The binder covers a surface of phosphohistidine phosphatase from Pseudomonadota formed by the N-terminal tail, several strands, the end of a helix and nearby loops. It is an 80-residue minibinder that meets this surface through helices 3 and 4 and the loop between them. All structures and outcomes here are computed, and none has been confirmed by experiment.

Target sequence: MPVSFRRLFLLRHAEAGRPPGTGDHERPLSEQGRDDAASMGVYMAQAGLLPQMALVSTATRTRSTWELVQKALPQLVPALFEGRIYESTPEAILAAIRTTAAEHESLIVVGHNPGMHRLALHLIGRADRNAFARLHSDYPPGSLAVIDFEVDAWTGITEHGGTLERFATPASQSD

Starting binder: SLMEEIKSLAERVRTAGDEEALKLLDEIGEKLKKVSKDGHMAKYVERILRIIKEAPPDEHERPLRMLLRQVENYIFAQEQ

Every mutation is in the binder. Each design is made from, and compared with, the parent sequence, meaning the best one so far.

## Design 1

A77Q enlarges a helix 4 alanine that rests against target Q46. The variant is predicted to engage the target far less strongly than the parent sequence. No reliable pose emerges, but the site may have little room for a longer side chain.

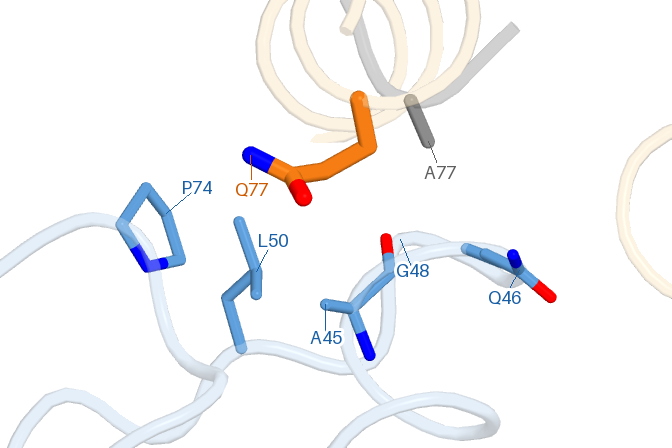
A77Q near target Q46 and L50, with the old side chain gray, the new one orange and target residues blue. Here and below, any dashes link polar atoms that lie close in one sampled model; a bond that most other predictions lack is treated as absent in the text.

## Design 2

H40K+E59W replaces a helix 3 histidine lying against target R166 and a loop glutamate touching target P2. Carrying both, the binder is expected to bind far worse than the parent sequence. Its placement is uncertain, and either mutation could be responsible.

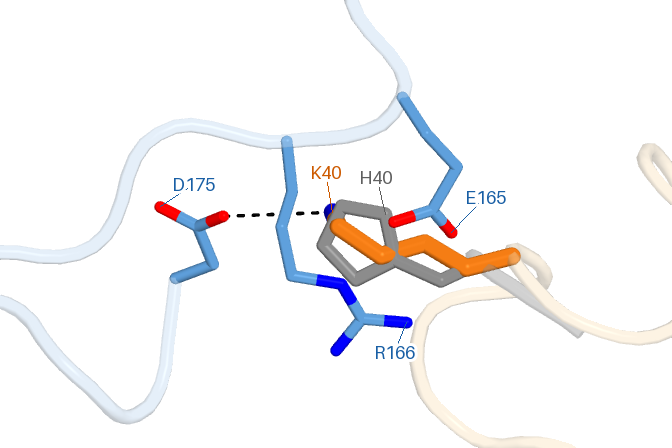
H40K beside target E165, R166 and D175.

## Design 3

H40R changes only the histidine that meets target R166. Predicted affinity decreases sharply relative to the parent sequence, and no dependable pose remains. Arginine is longer than histidine and positively charged, so poor fit or repulsion from R166 may contribute.

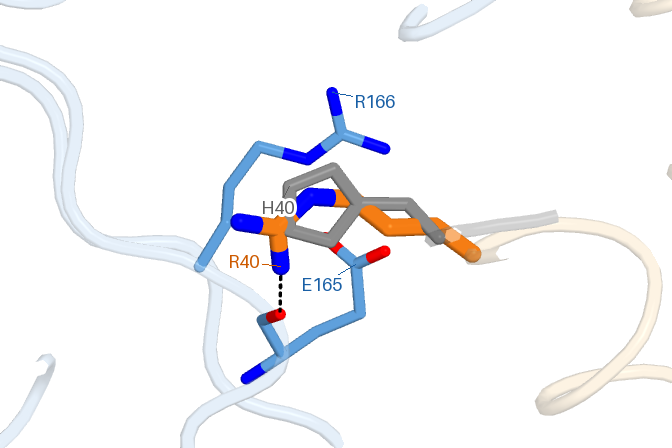
H40R beside target E165 and R166.

## Design 4

N73L puts a hydrophobic side chain where a helix 4 asparagine touches target L50. The variant is modelled to engage the target about as strongly as the parent sequence, which is retained. Leucine keeps the L50 contact, apparently gaining little from its greater hydrophobicity.

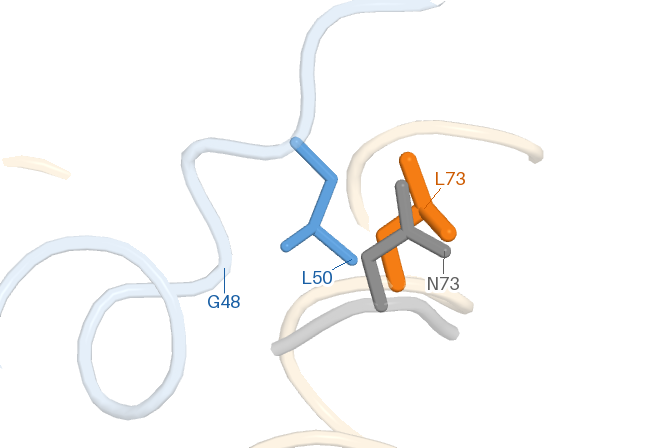
N73L near target G48 and L50.

## Design 5

H40W+N73A enlarges the residue against target R166 and trims the one against target L50. With this pair, the binder is predicted to bind far worse than the parent sequence. Without a trustworthy pose, the effects of added bulk and reduced packing cannot be separated here.

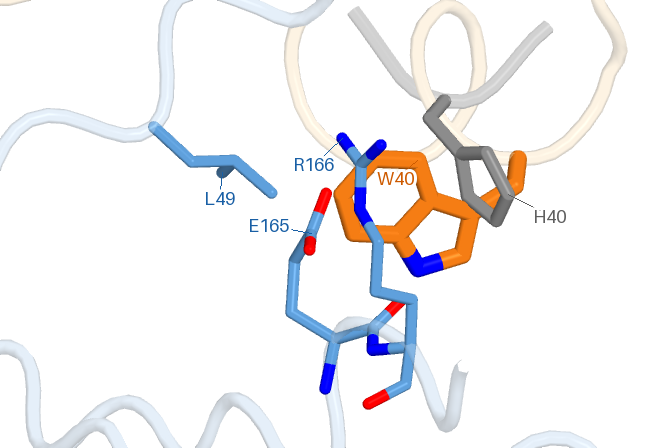
H40W overlaid on the parent pose, near target L49, E165 and R166.

## Design 6

R47K+F76R alters two contacts. Binder R47 forms a salt bridge with target D148, touches T163 and lies near the like-charged R7, while binder F76 rests on target P74. Computed affinity falls steeply from that of the parent sequence, leaving the pose unresolved. Lysine may reach D148 less well, or arginine may suit the nonpolar proline poorly.

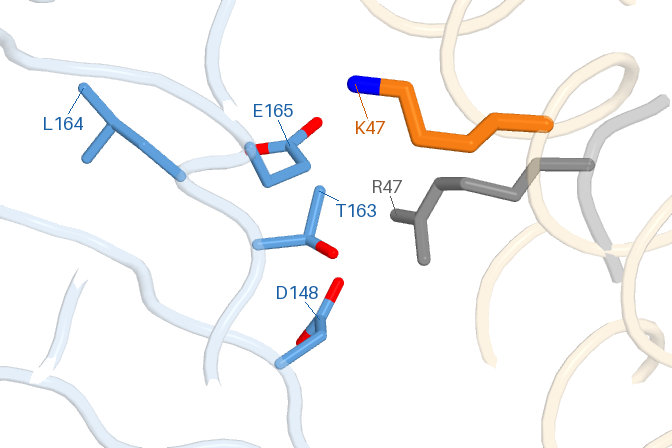
R47K near target D148, T163 and E165.

## Design 7

H40N+M66R changes the histidine at target R166 and a helix 4 methionine lying against target F5 and E105. The variant is predicted to engage the target much less strongly than the parent sequence. It has no settled pose. Losing the histidine ring and placing a charge beside F5 are both plausible costs.

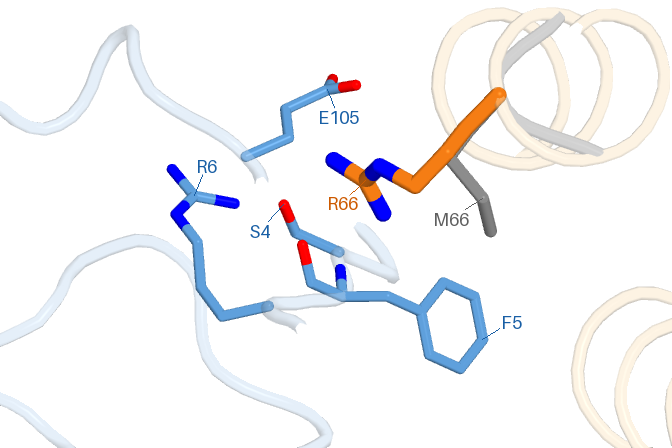
M66R overlaid on the parent pose, near target F5, R6 and E105.

## Design 8

Y44K+A77Y replaces the helix 3 tyrosine against target R7 and the alanine against target Q46. Carrying these, the binder is expected to bind far worse than the parent sequence. New contacts cannot be assigned, although lysine could repel R7 and tyrosine could crowd the helix bearing Q46.

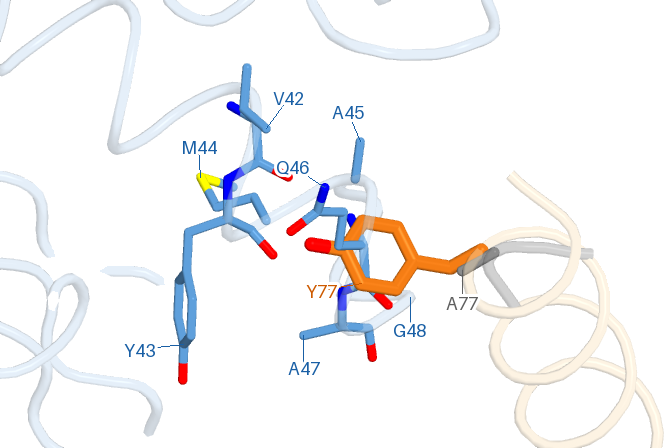
A77Y overlaid on the parent pose, along target V42 to G48.

## Design 9

H40Y+N73H changes the residues touching target R166 and L50, respectively. Predicted affinity decreases greatly from that of the parent sequence. No credible pose is available to explain the loss or attribute it to either mutation.

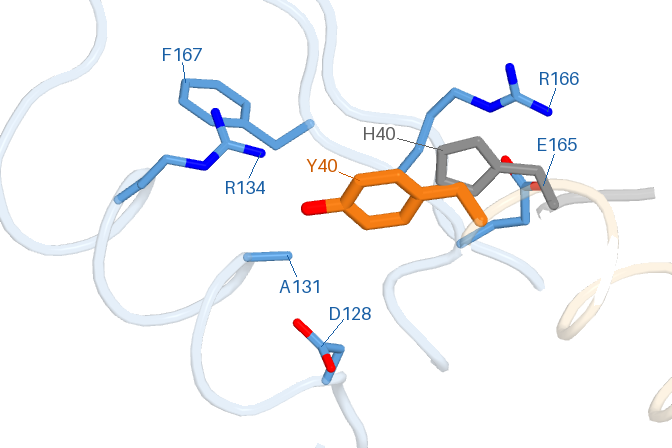
H40Y overlaid on the parent pose, near target R134, E165 and R166.

## Design 10

A77V adds two methyl groups to the alanine facing target Q46. The variant is computed to engage the target far less strongly than the parent sequence, and its position is ill defined. Since polar glutamine and nonpolar valine both fare badly, size seems more important here than polarity.

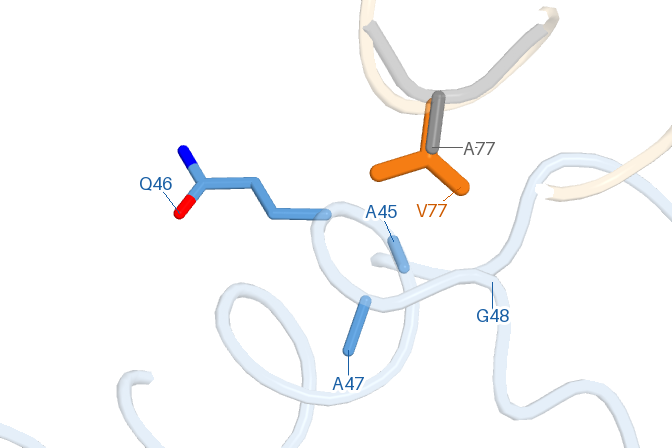
A77V overlaid on the parent pose, beside target A45, Q46 and A47.

## Design 11

H40W+Y44Q substitutes the helix 3 rings that contact target R166 and R7. With both changes, the binder is predicted to bind much worse than the parent sequence. The pose is uncertain. Glutamine lacks an aromatic face to offer R7, but the tryptophan could also account for the loss.

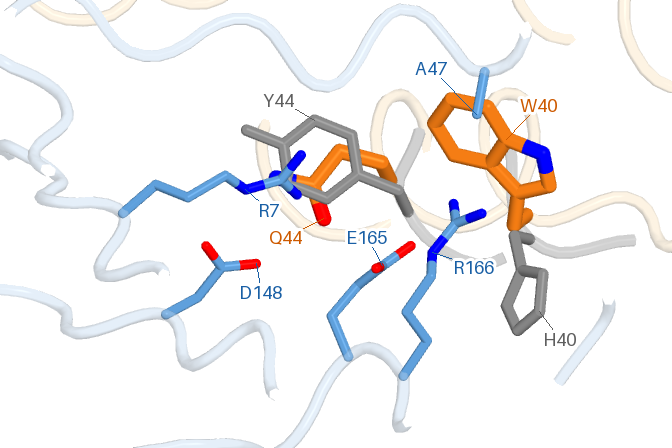
H40W+Y44Q near target R7, D148 and R166.

## Design 12

V35I+E59K changes a helix 2 valine with no consistent target contact and reverses the charge of the loop residue at target P2. Predicted affinity is roughly maintained, and the parent sequence stays. Binder I35 makes no stable contact, while K59 and A55 now touch target V3, apparently exchanging one modest interaction for others.

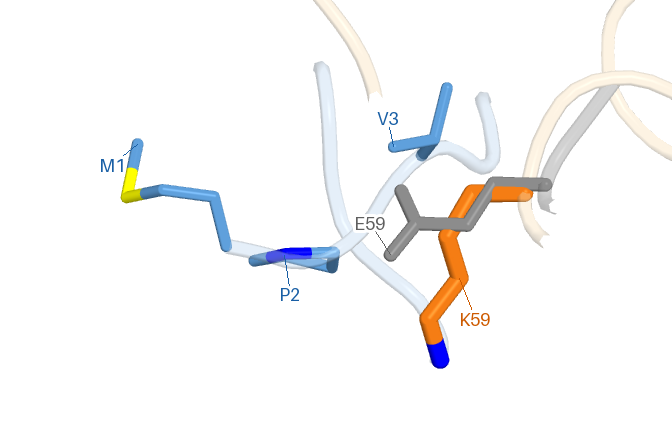
E59K beside target M1, P2 and V3.

## Design 13

H40W, on its own, enlarges the ring against target R166. The variant is predicted to engage the target far less strongly than the parent sequence, with no reliable pose. This mutation could therefore suffice to explain designs 5 and 11. Tryptophan is neutral, which suggests that shape matters at position 40 independently of charge.

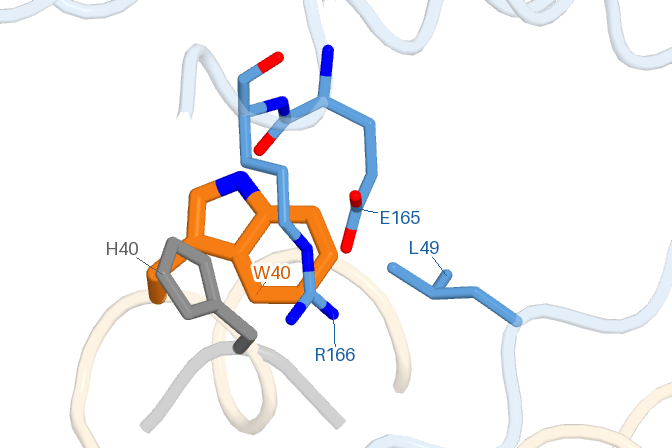
H40W overlaid on the parent pose, with target L49, E165 and R166.

## Design 14

D26E+E59R lengthens a helix 2 aspartate that has no lasting target contact and replaces the glutamate at target P2. Carrying this pair, the binder is predicted to bind far better, and it becomes the parent sequence. R59 lies against target M1 and hydrogen bonds to its backbone, whereas E26 gains no persistent contact. Arginine's reach and hydrogen bond donors offer a plausible explanation, although neither mutation is tested alone.

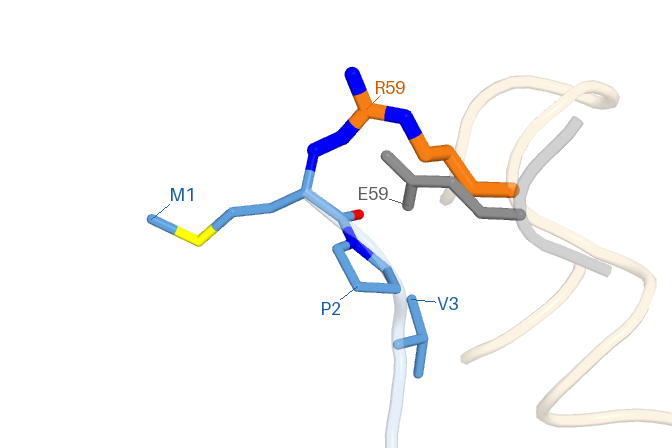
E59R beside target M1, P2 and V3.

## Design 15

P63G removes a helix 4 proline ring that sits against target V3 and F5. Computed affinity increases over that of the parent sequence, and the mutation is kept. Glycine only grazes those residues, but binder R59 gains contact with target P2, and binder R62 now touches target S4 and forms a salt bridge with D152. Removing the rigid ring probably lets the neighbors settle closer to the target.

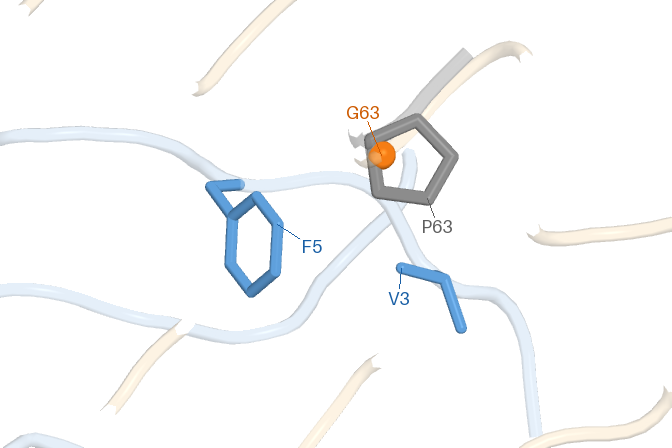
P63G next to target V3 and F5.

## Design 16

R62I+R69E replaces two helix 4 arginines. Binder R62 hydrogen bonds to the target V3 backbone, touches S4 and pairs with D152, while binder R69 forms a salt bridge with target E105. The variant is predicted to engage the target far less strongly than the parent sequence. Its pose is indeterminate, but isoleucine cannot make side-chain hydrogen bonds, and glutamate would likely repel E105.

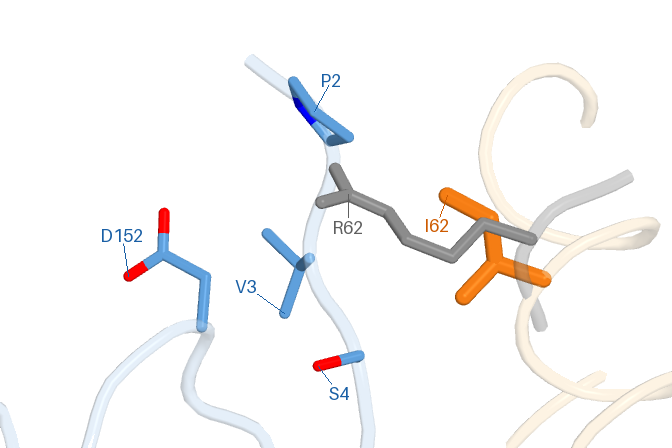
R62I near target V3, S4 and D152.

## Design 17

R62H+M66Q changes the arginine contacting target V3, S4 and D152, and the methionine now lying against target S4, F5 and E105. With both, the binder is expected to bind better than the parent sequence, which it replaces.

H62 touches and hydrogen bonds to target S4, giving up the D152 salt bridge. Q66 stays against target F5 and E105 and hydrogen bonds to both, reaching F5 through its backbone. Binder I52 also meets F5. Binder R59 loses its packing against target V3, but R59 and G63 both form backbone-to-backbone hydrogen bonds with it. Together, the mutations appear to satisfy the exposed polar groups of the target's N-terminal segment more fully.

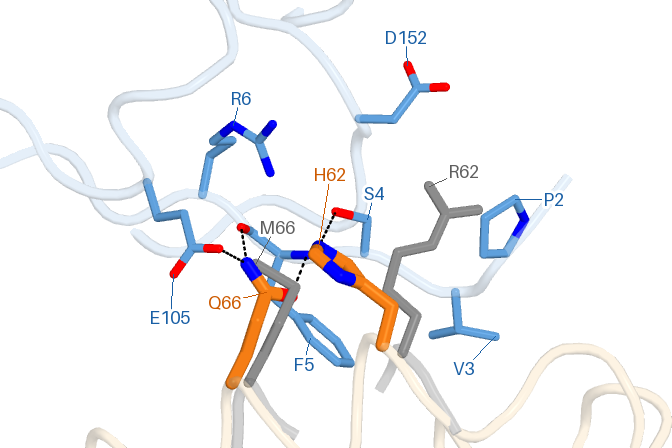
R62H+M66Q near target S4, F5, E105 and D152.

## Design 18

H62Q+A77I replaces the histidine bonded to target S4 and the alanine at target Q46. Predicted affinity decreases relative to the parent sequence, so neither mutation is kept. Q62 preserves the S4 interactions, and binder Q66 adds a hydrogen bond to S4. I77 touches target A45 and Q46, but binder F76 leaves target P74, and binder Q78 loses its hydrogen bond to the Q46 backbone. Bulk at position 77 may displace the end of helix 4, consistent with designs 1 and 10, though H62Q could contribute.

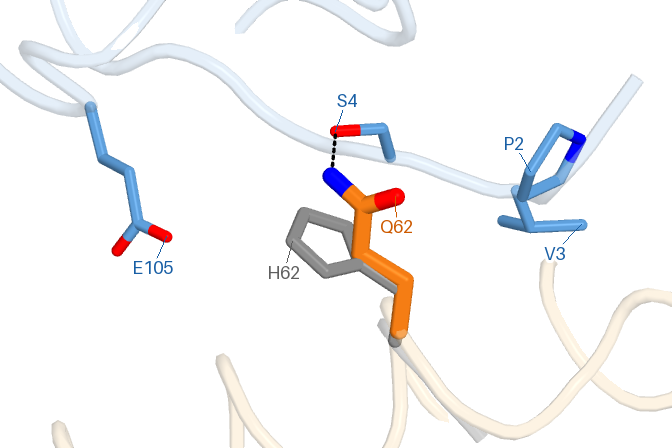
H62Q near target V3, S4 and E105.

## What the predictions favor

The best design overall is design 17, which carries D26E+E59R+R62H+P63G+M66Q. It has a confidently modelled interface and is predicted to bind far better than the starting binder.

Final sequence: SLMEEIKSLAERVRTAGDEEALKLLEEIGEKLKKVSKDGHMAKYVERILRIIKEAPPDRHEHGLRQLLRQVENYIFAQEQ

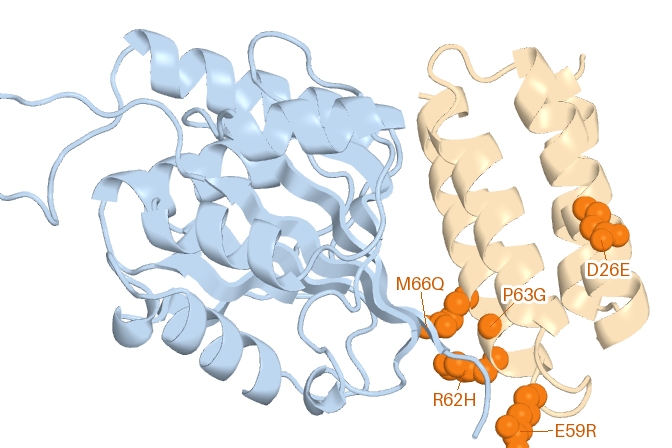
The final complex, with the target pale blue, the binder pale orange and side chains that differ from the start as orange spheres.

The predictions favor a binder that follows the target's N-terminal segment closely and hydrogen bonds along it. Glycine suits binder position 63 better than proline. Arginine at 59, histidine at 62 and glutamine at 66 also fit, though each is introduced as part of a pair. Binder I48, I51 and I52 supply hydrophobic packing around target F5.

Elsewhere, the predictions favor keeping binder H40 against target R166 and the small A77 against target Q46. The best design also retains an aromatic Y44 at target R7, positive R47 and R69 at target D148 and E105, and a nonpolar F76 at target P74, although their individual importance is not isolated. Binder position 73 accepts asparagine or leucine. The clearest changes to avoid are larger residues at 40 and 77, and paired mutations also caution against placing like charges opposite target R7 or E105.